User: The target is a Ref family recombination enhancement nuclease from Xanthomonadaceae.

Target sequence: MKRGRSTGNQTVEEAAWIRDVKKIGCLCCMAKGYRWDEDGPLAEAHHLLSGGIRRGHLFTVGLCAWHHRGVKAVDGWSIPMHRRKLGPSLMDGSVTFRAAFGDDESLLGWQRELVKAHRRAAA

Starting nanobody: QVQLQESGGGLVQAGGSLRLSCAASGNTDGFGANGWYRQAPGKEREFVAAIIGNGLTLYADSVKGRFTISRDNAKNTVYLQMNSLKPEDTAVYYCASGLGAYWGQGTQVTVSS

Predicted structure:
């Protein structure tokens, strides 16, 4: 079955997922022992792919600007300092990124558990 | 590279306890997020527990209140205390680090009724 790239409108559930993913923060910063407060780098929604196609809005993980786009995310840090302290970005290549942080299913599994915990704390 | 070595598995009667250990060696740059997963025969691997940063813990609903994850950063070791074990807890338990970039070989836990 052929699927085009996802460009459609979000359901209520998908919008809530994306909102929570962004509020929780960058998974890869957490893996390096960093948890940012409200003044730290914001997480962006990174859409996971299957065969080059977006899997949908529920298949997103939160990554900061460094991990997601390879740009400075932490005030006062150089690009080499980001790489040294936070590990590789996706822009360093998927093989390098997976070697540091695991595959898409592992990241999504972590994201799902973090969203569950986030929602329980807000309730 | 990080090497993870699980220990502490075994056979235990229902209602019993086991403590799993996961010792990390090598480059510990990815040791800010650690987790335990399990896989029973014929089933998909499932999340059990995780510890992140300076002590945030997460638990699967099926183990909450019975299992406790902890970490000794000085020893680069993560622990899973498993209490009130049930036959459905029978599985191979895997330690993971770096959001799943590094995995141990697994340790068998068998809970008899």
């Amino acid at each position: 079955m052929k699927r085009g790239r996802s460009t459609g409108n979000q359901t209520v559930e998908e919008a809530a997922w994306i909102r929570d993913v962004k509020k929780i923060g960058c998974l890869c910063c957490m893996a390096k022992g960093y948890r940012w407060d409200e003044d730290g780098p914001l997480a962006e929604a990174h859409h996971l792919l299957s065969g080059g196609i977006r899997r949908g809005h529920l298949f997103t993980v939160g990554l900061c600007a460094w991990h997601h786009r390879g740009v400075k995310a932490v005030d006062g840090w150089s690009i080499p300092m980001h790489r040294r302290k936070l590990g590789p970005s996706l822009m360093d290549g998927s093989v390098t990124f997976r070697a540091a942080f695991g595959d898409d299913e592992s990241l999504l599994g972590w994201q799902r558990e973090l969203v569950k915990a986030h929602r329980r704390a807000a309730a | 590279q990080v090497q993870l070595q699980e220990s502490g598995g075994g056979l235990v009667q229902a209602g019993g306890s086991l403590r799993l250990s996961c010792a990390a060696s090598g480059n510990t740059d990815g040791f800010g997020a650690n987790g335990w997963y399990r896989q029973a025969p014929g089933k998909e691997r499932e999340f059990v527990a995780a510890i992140i940063g300076n002590g945030l813990t997460l638990y699967a609903d099926s183990v909450k209140g019975r299992f406790t994850i902890s970490r000794d950063n000085a020893k680069n070791t993560v622990y899973l205390q498993m209490n009130s074990l049930k036959p459905e807890d029978t599985a191979v338990y895997y330690c993971a680090s770096g959001l799943g970039a590094y995995w141990g070989q697994g340790t068998q836990v068998t809970v008899s009724s």

Reply: Every structure and effect on binding here is a computed prediction, not a measurement.

User: Numbering each chain sequentially, the first step changes the binder's G to S at position 30 and L to F at position 99. What happens?

Reply: G30 in CDR1 grazes target A31 and K32, while L99 in CDR3 nestles among target L27, C28, A31, F101, L107 and W110. The variant is predicted to bind worse and is dropped. F99 lacks the contacts with target C28 and F101, and binder A101 also loses F101. The ring may fit poorly, though neither change is tested alone.

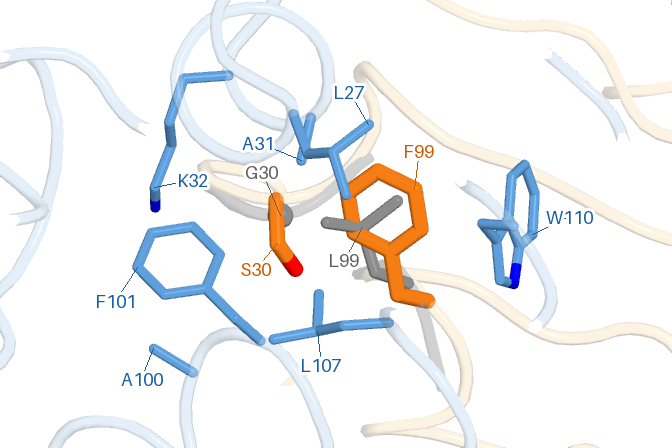
G to S at position 30 and L to F at position 99 near target A31, F101 and W110, with old side chains gray, new ones orange and target residues blue. In every panel, a dashed line is a polar contact in that particular model; the description keeps to bonds found in a majority of the models.

User: What about D to E at position 29?

Reply: D29 in CDR1 only brushes target K32. Predicted binding is about the same, so the baseline stays. E29 finds no steady partner, suggesting the old contact matters little.

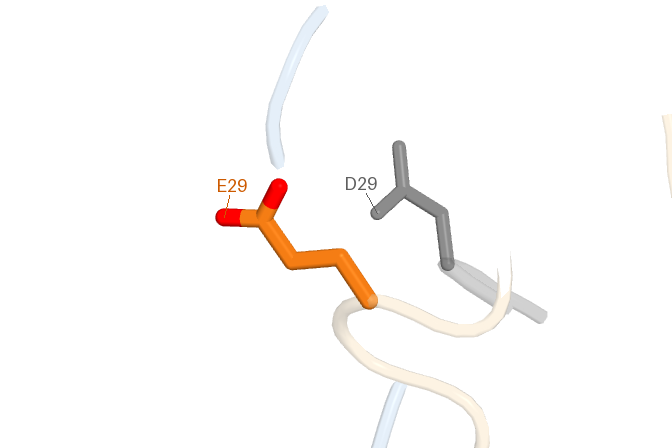
D to E at position 29, with the old binder laid onto the new pose.

User: And I to N at position 52 with G to R at position 98?

Reply: I52 in CDR2 rests against target M30 and W110, and G98 in CDR3 skims target A100, F101 and G102. This is expected to be a far weaker binder and is discarded. It cannot be placed reliably on the target. Lost hydrophobic contact, crowding by arginine or both could be responsible.

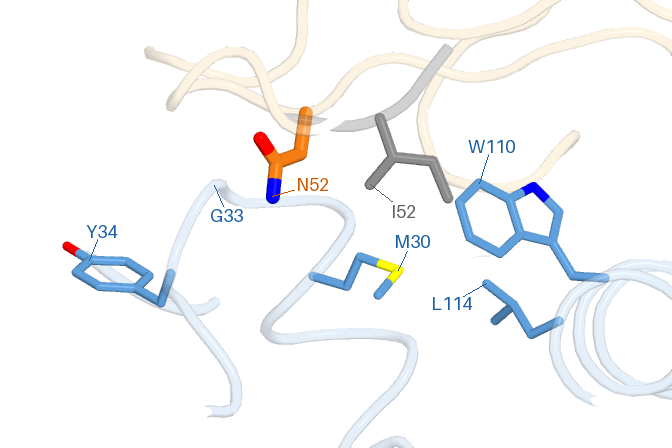
I to N at position 52, near target M30, W110 and L114.

User: What does L to G at position 99 do?

Reply: L99 fills the hydrophobic pocket around target L27, F101 and W110. The change is predicted to destabilize the complex greatly, so leucine stays. No dependable binding arrangement emerges, probably because glycine leaves that pocket empty.

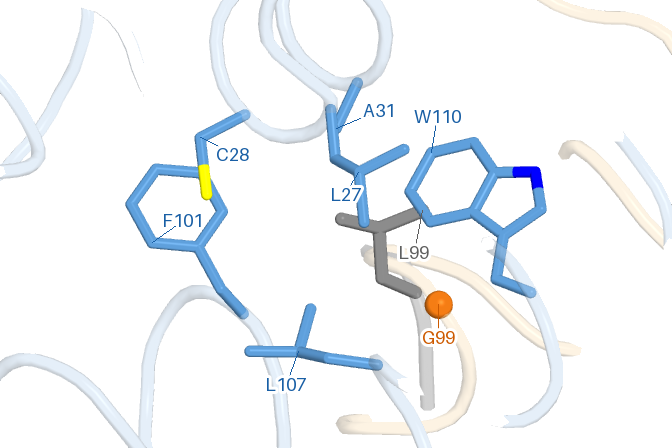
L to G at position 99, near target L27, F101 and W110.

User: How about N to V at position 34?

Reply: N34 in CDR1 has only marginal contact with target W110. The variant is predicted to bind far better and becomes the baseline. V34 remains just as marginal, but binder L56 now meets target R35, and binder Y102 hydrogen-bonds to the backbone of target A99. Valine suits beta strands and may help indirectly by settling the nearby loops.

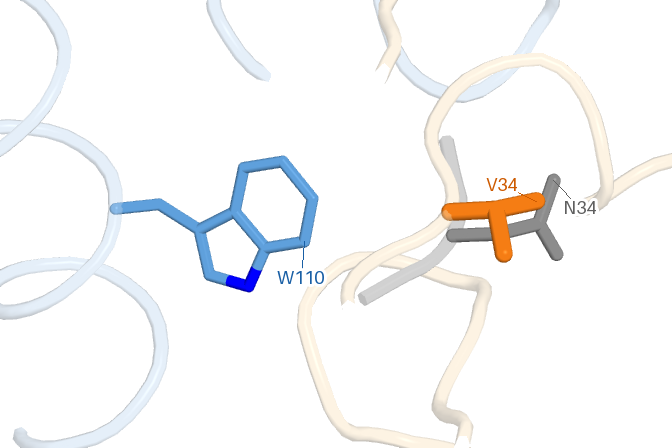
N to V at position 34, beside target W110.

User: And next door, G to N at position 35?

Reply: G35 also lies at the edge of target W110. Predicted binding is far worse, and glycine is retained. The placement is too uncertain to show contacts, but a side chain here may take space that the target's tryptophan needs.

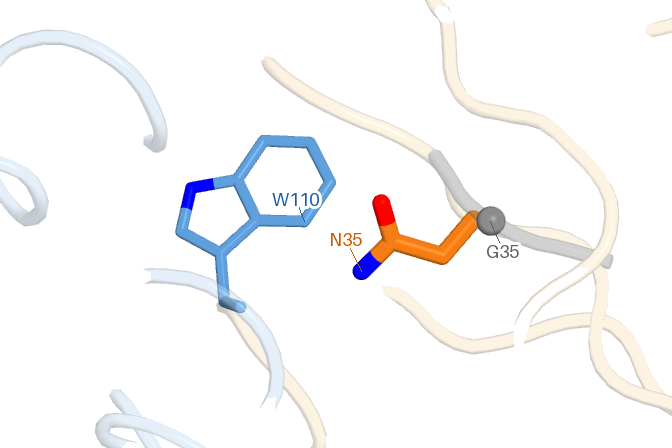
G to N at position 35, beside target W110.

User: What comes of L to V at position 99?

Reply: In this baseline, L99 holds its pocket and also hydrogen-bonds through its backbone to target S106. Valine is expected to make a much weaker binder and is rejected. The complex has no reliable geometry. Although hydrophobic, valine is shorter and branches earlier, so it probably cannot reach as deep.

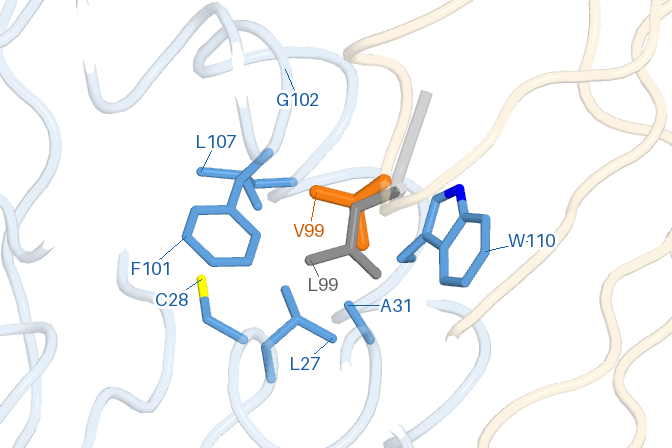
L to V at position 99, near target L27, L107 and W110.

User: What about A to G at position 50 with N to T at position 54?

Reply: Within CDR2, A50 leans on target W110, while N54 has no consistent partner. The pair is predicted to stabilize the complex, and both enter the baseline. G50 hardly reaches W110 and T54 has no steady contact, but binder L58 gains target W110, binder I52 gains target R35, and binder D29 forms a salt bridge with target K32. Removing the methyl group may let neighbors settle closer, though the credit cannot be assigned to either change.

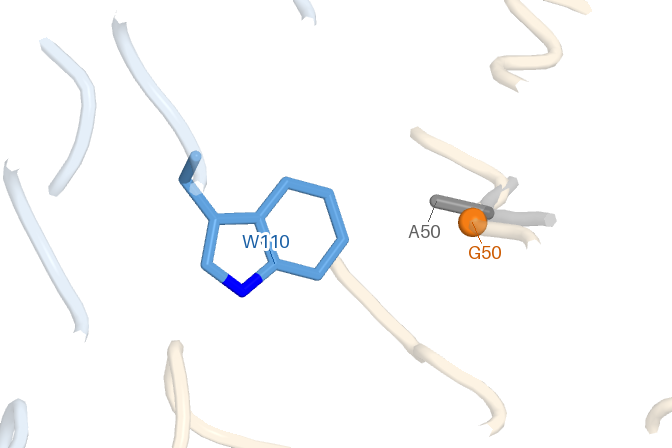
A to G at position 50, beside target W110.

User: How does L to Y at position 58 fare?

Reply: L58 in CDR2 lies against target W110, E113 and L114. With tyrosine, the design is predicted to bind far worse, so the baseline holds. Y58 keeps those partners, while binder I52 loses target R35. The larger ring may shift the loop, but the contacts do not explain so large a drop.

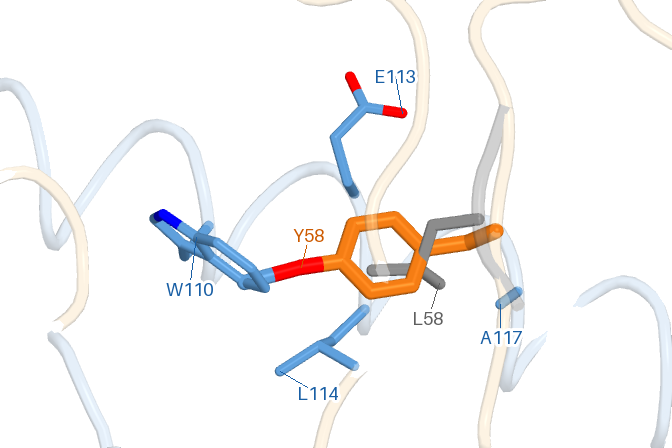
L to Y at position 58, near target W110, E113 and L114.

User: And G to V at position 30 with G to Y at position 98?

Reply: G30 lightly contacts target A31 and K32, as G98 does target A100, F101 and G102. Together the changes are predicted to destabilize the complex severely, and neither is kept. No trustworthy placement results. Either loop may need glycine's small size or flexibility.

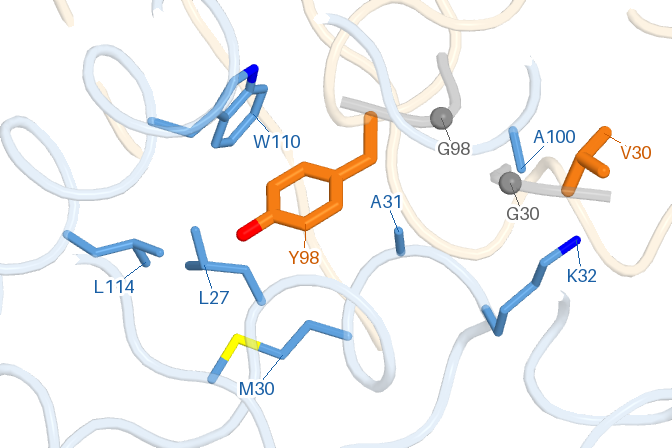
G to V at position 30 and G to Y at position 98, with target A31, K32, A100 and W110.

User: What about L to I at position 99 with G to W at position 100?

Reply: L99 occupies the pocket beside target W110, and G100 grazes target G102 and S106. A far weaker binder is expected, so both changes are dropped. The new contacts are unresolved. Isoleucine's branching may misfit the pocket, or tryptophan may crowd its rim.

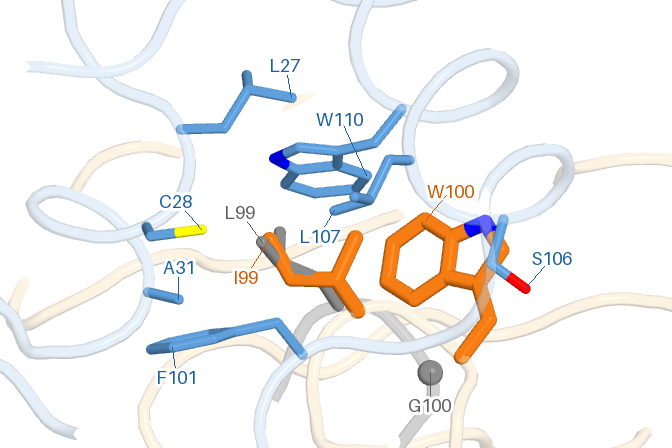
L to I at position 99 and G to W at position 100, near target F101, S106 and W110.

User: What happens with I to M at position 52?

Reply: I52 touches target M30, R35, W110 and L114. The methionine variant is expected to be a stronger binder and becomes the baseline. M52 trades target R35 for A31. Backbone hydrogen bonds now join binder G53 to target M30 and A31, and binder A33 replaces G32 in bonding to A31. Binder D29 loses its salt bridge, and A33 its contact with target W110. Flexible, unbranched methionine plausibly lets the backbones pair more closely.

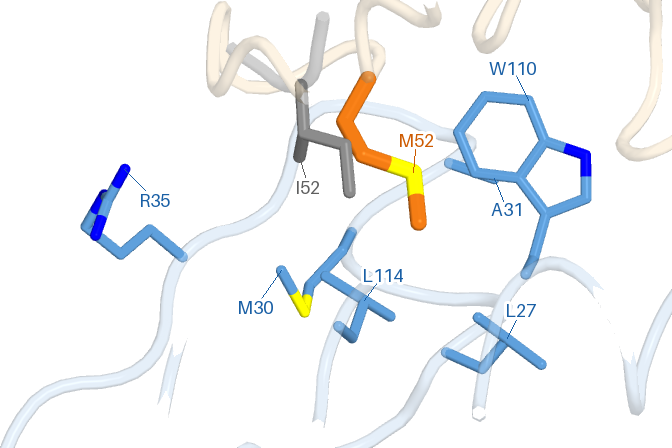
I to M at position 52, near target M30, A31, W110 and L114.

User: And G to V at position 53?

Reply: G53 makes those backbone bonds to target M30 and A31. The design is predicted to bind much worse, so glycine remains. V53 touches target G33 instead. Binder A33 regains target W110, but binder M52 loses target A31, and binder T54 loses the backbone bond and packing it has with target M30 in this baseline. The added bulk likely pries the backbones apart.

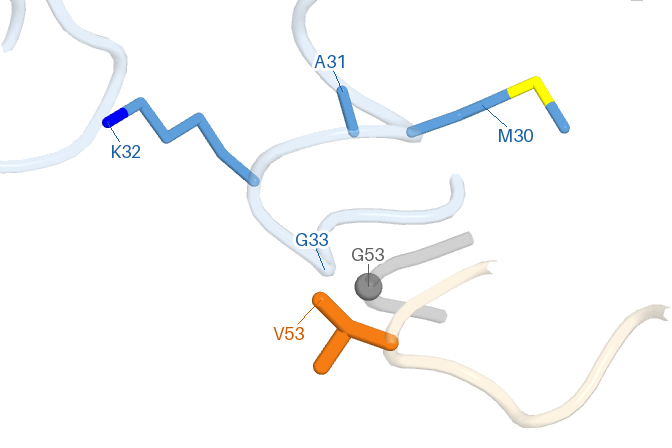
G to V at position 53, near target M30, A31 and G33.

User: How about Y to D at position 102?

Reply: Y102 in CDR3 hydrogen-bonds to the backbone of target A99. Predicted stability is essentially unchanged, and the baseline stands. D102 merely skims A99. Binder L99 and G100 gain backbone bonds to target F101, while L99 loses packing against target C28 and F101, so gains and losses may cancel.

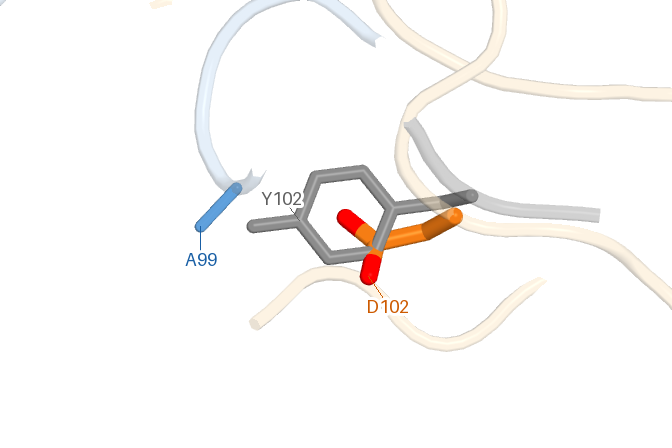
Y to D at position 102, beside target A99.

User: What does G to Q at position 30 do?

Reply: G30 now just brushes target K32. The variant is expected to bind about equally well and is not adopted. Q30 has no lasting target contact and probably points into solvent.

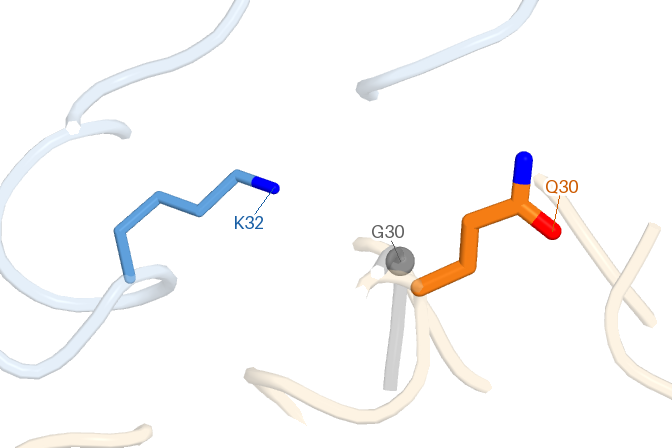
G to Q at position 30, beside target K32.

User: And D to Y at position 29?

Reply: D29 hydrogen-bonds through its backbone to target K32. Predicted binding holds level, leaving the baseline in place. Y29 makes the same bond, which presumably depends little on the side chain.

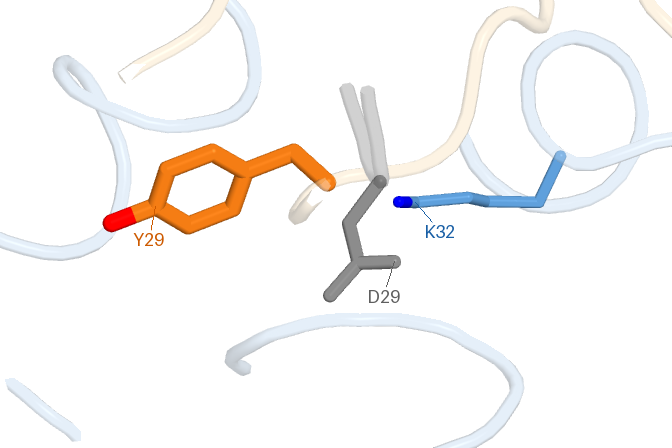
D to Y at position 29, beside target K32.

User: Which design is best overall, and what does this target want?

Reply: The best carries N to V at position 34, A to G at position 50, I to M at position 52 and N to T at position 54. It is predicted to bind far better than the start, with a confidently modelled interface.

Final sequence: QVQLQESGGGLVQAGGSLRLSCAASGNTDGFGAVGWYRQAPGKEREFVAGIMGTGLTLYADSVKGRFTISRDNAKNTVYLQMNSLKPEDTAVYYCASGLGAYWGQGTQVTVSS

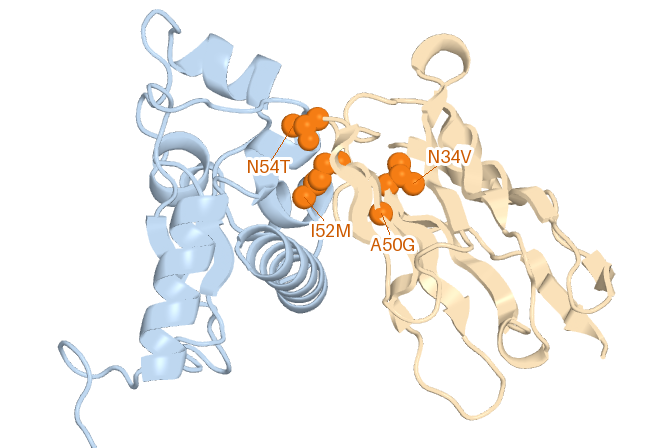
The final complex, with the target pale blue, the binder pale orange and side chains that differ from the start as orange spheres.

The predictions favor well-fitted hydrophobic side chains around target W110 and A31: leucine at binder position 99, methionine at 52 and leucine rather than tyrosine at 58. Valine at 34 seems to help indirectly. They also favor glycine at 35 and 53, where space appears tight, and G50 with T54 as a pair.

Binder A33, G53 and T54 supply backbone hydrogen bonds to target M30 or A31. In the framework, Y37 bonds to target W110, F47 rests on target E113 and D61 pairs with target R120, though no step tests these.

Positions 29 and 102 tolerate the replacements tried without gain, as 30 does glutamine. The predictions argue against replacing L99 or adding bulk at 35, 53 or 58. Large residues at 98 and 100 also look risky, though they appear only alongside other changes.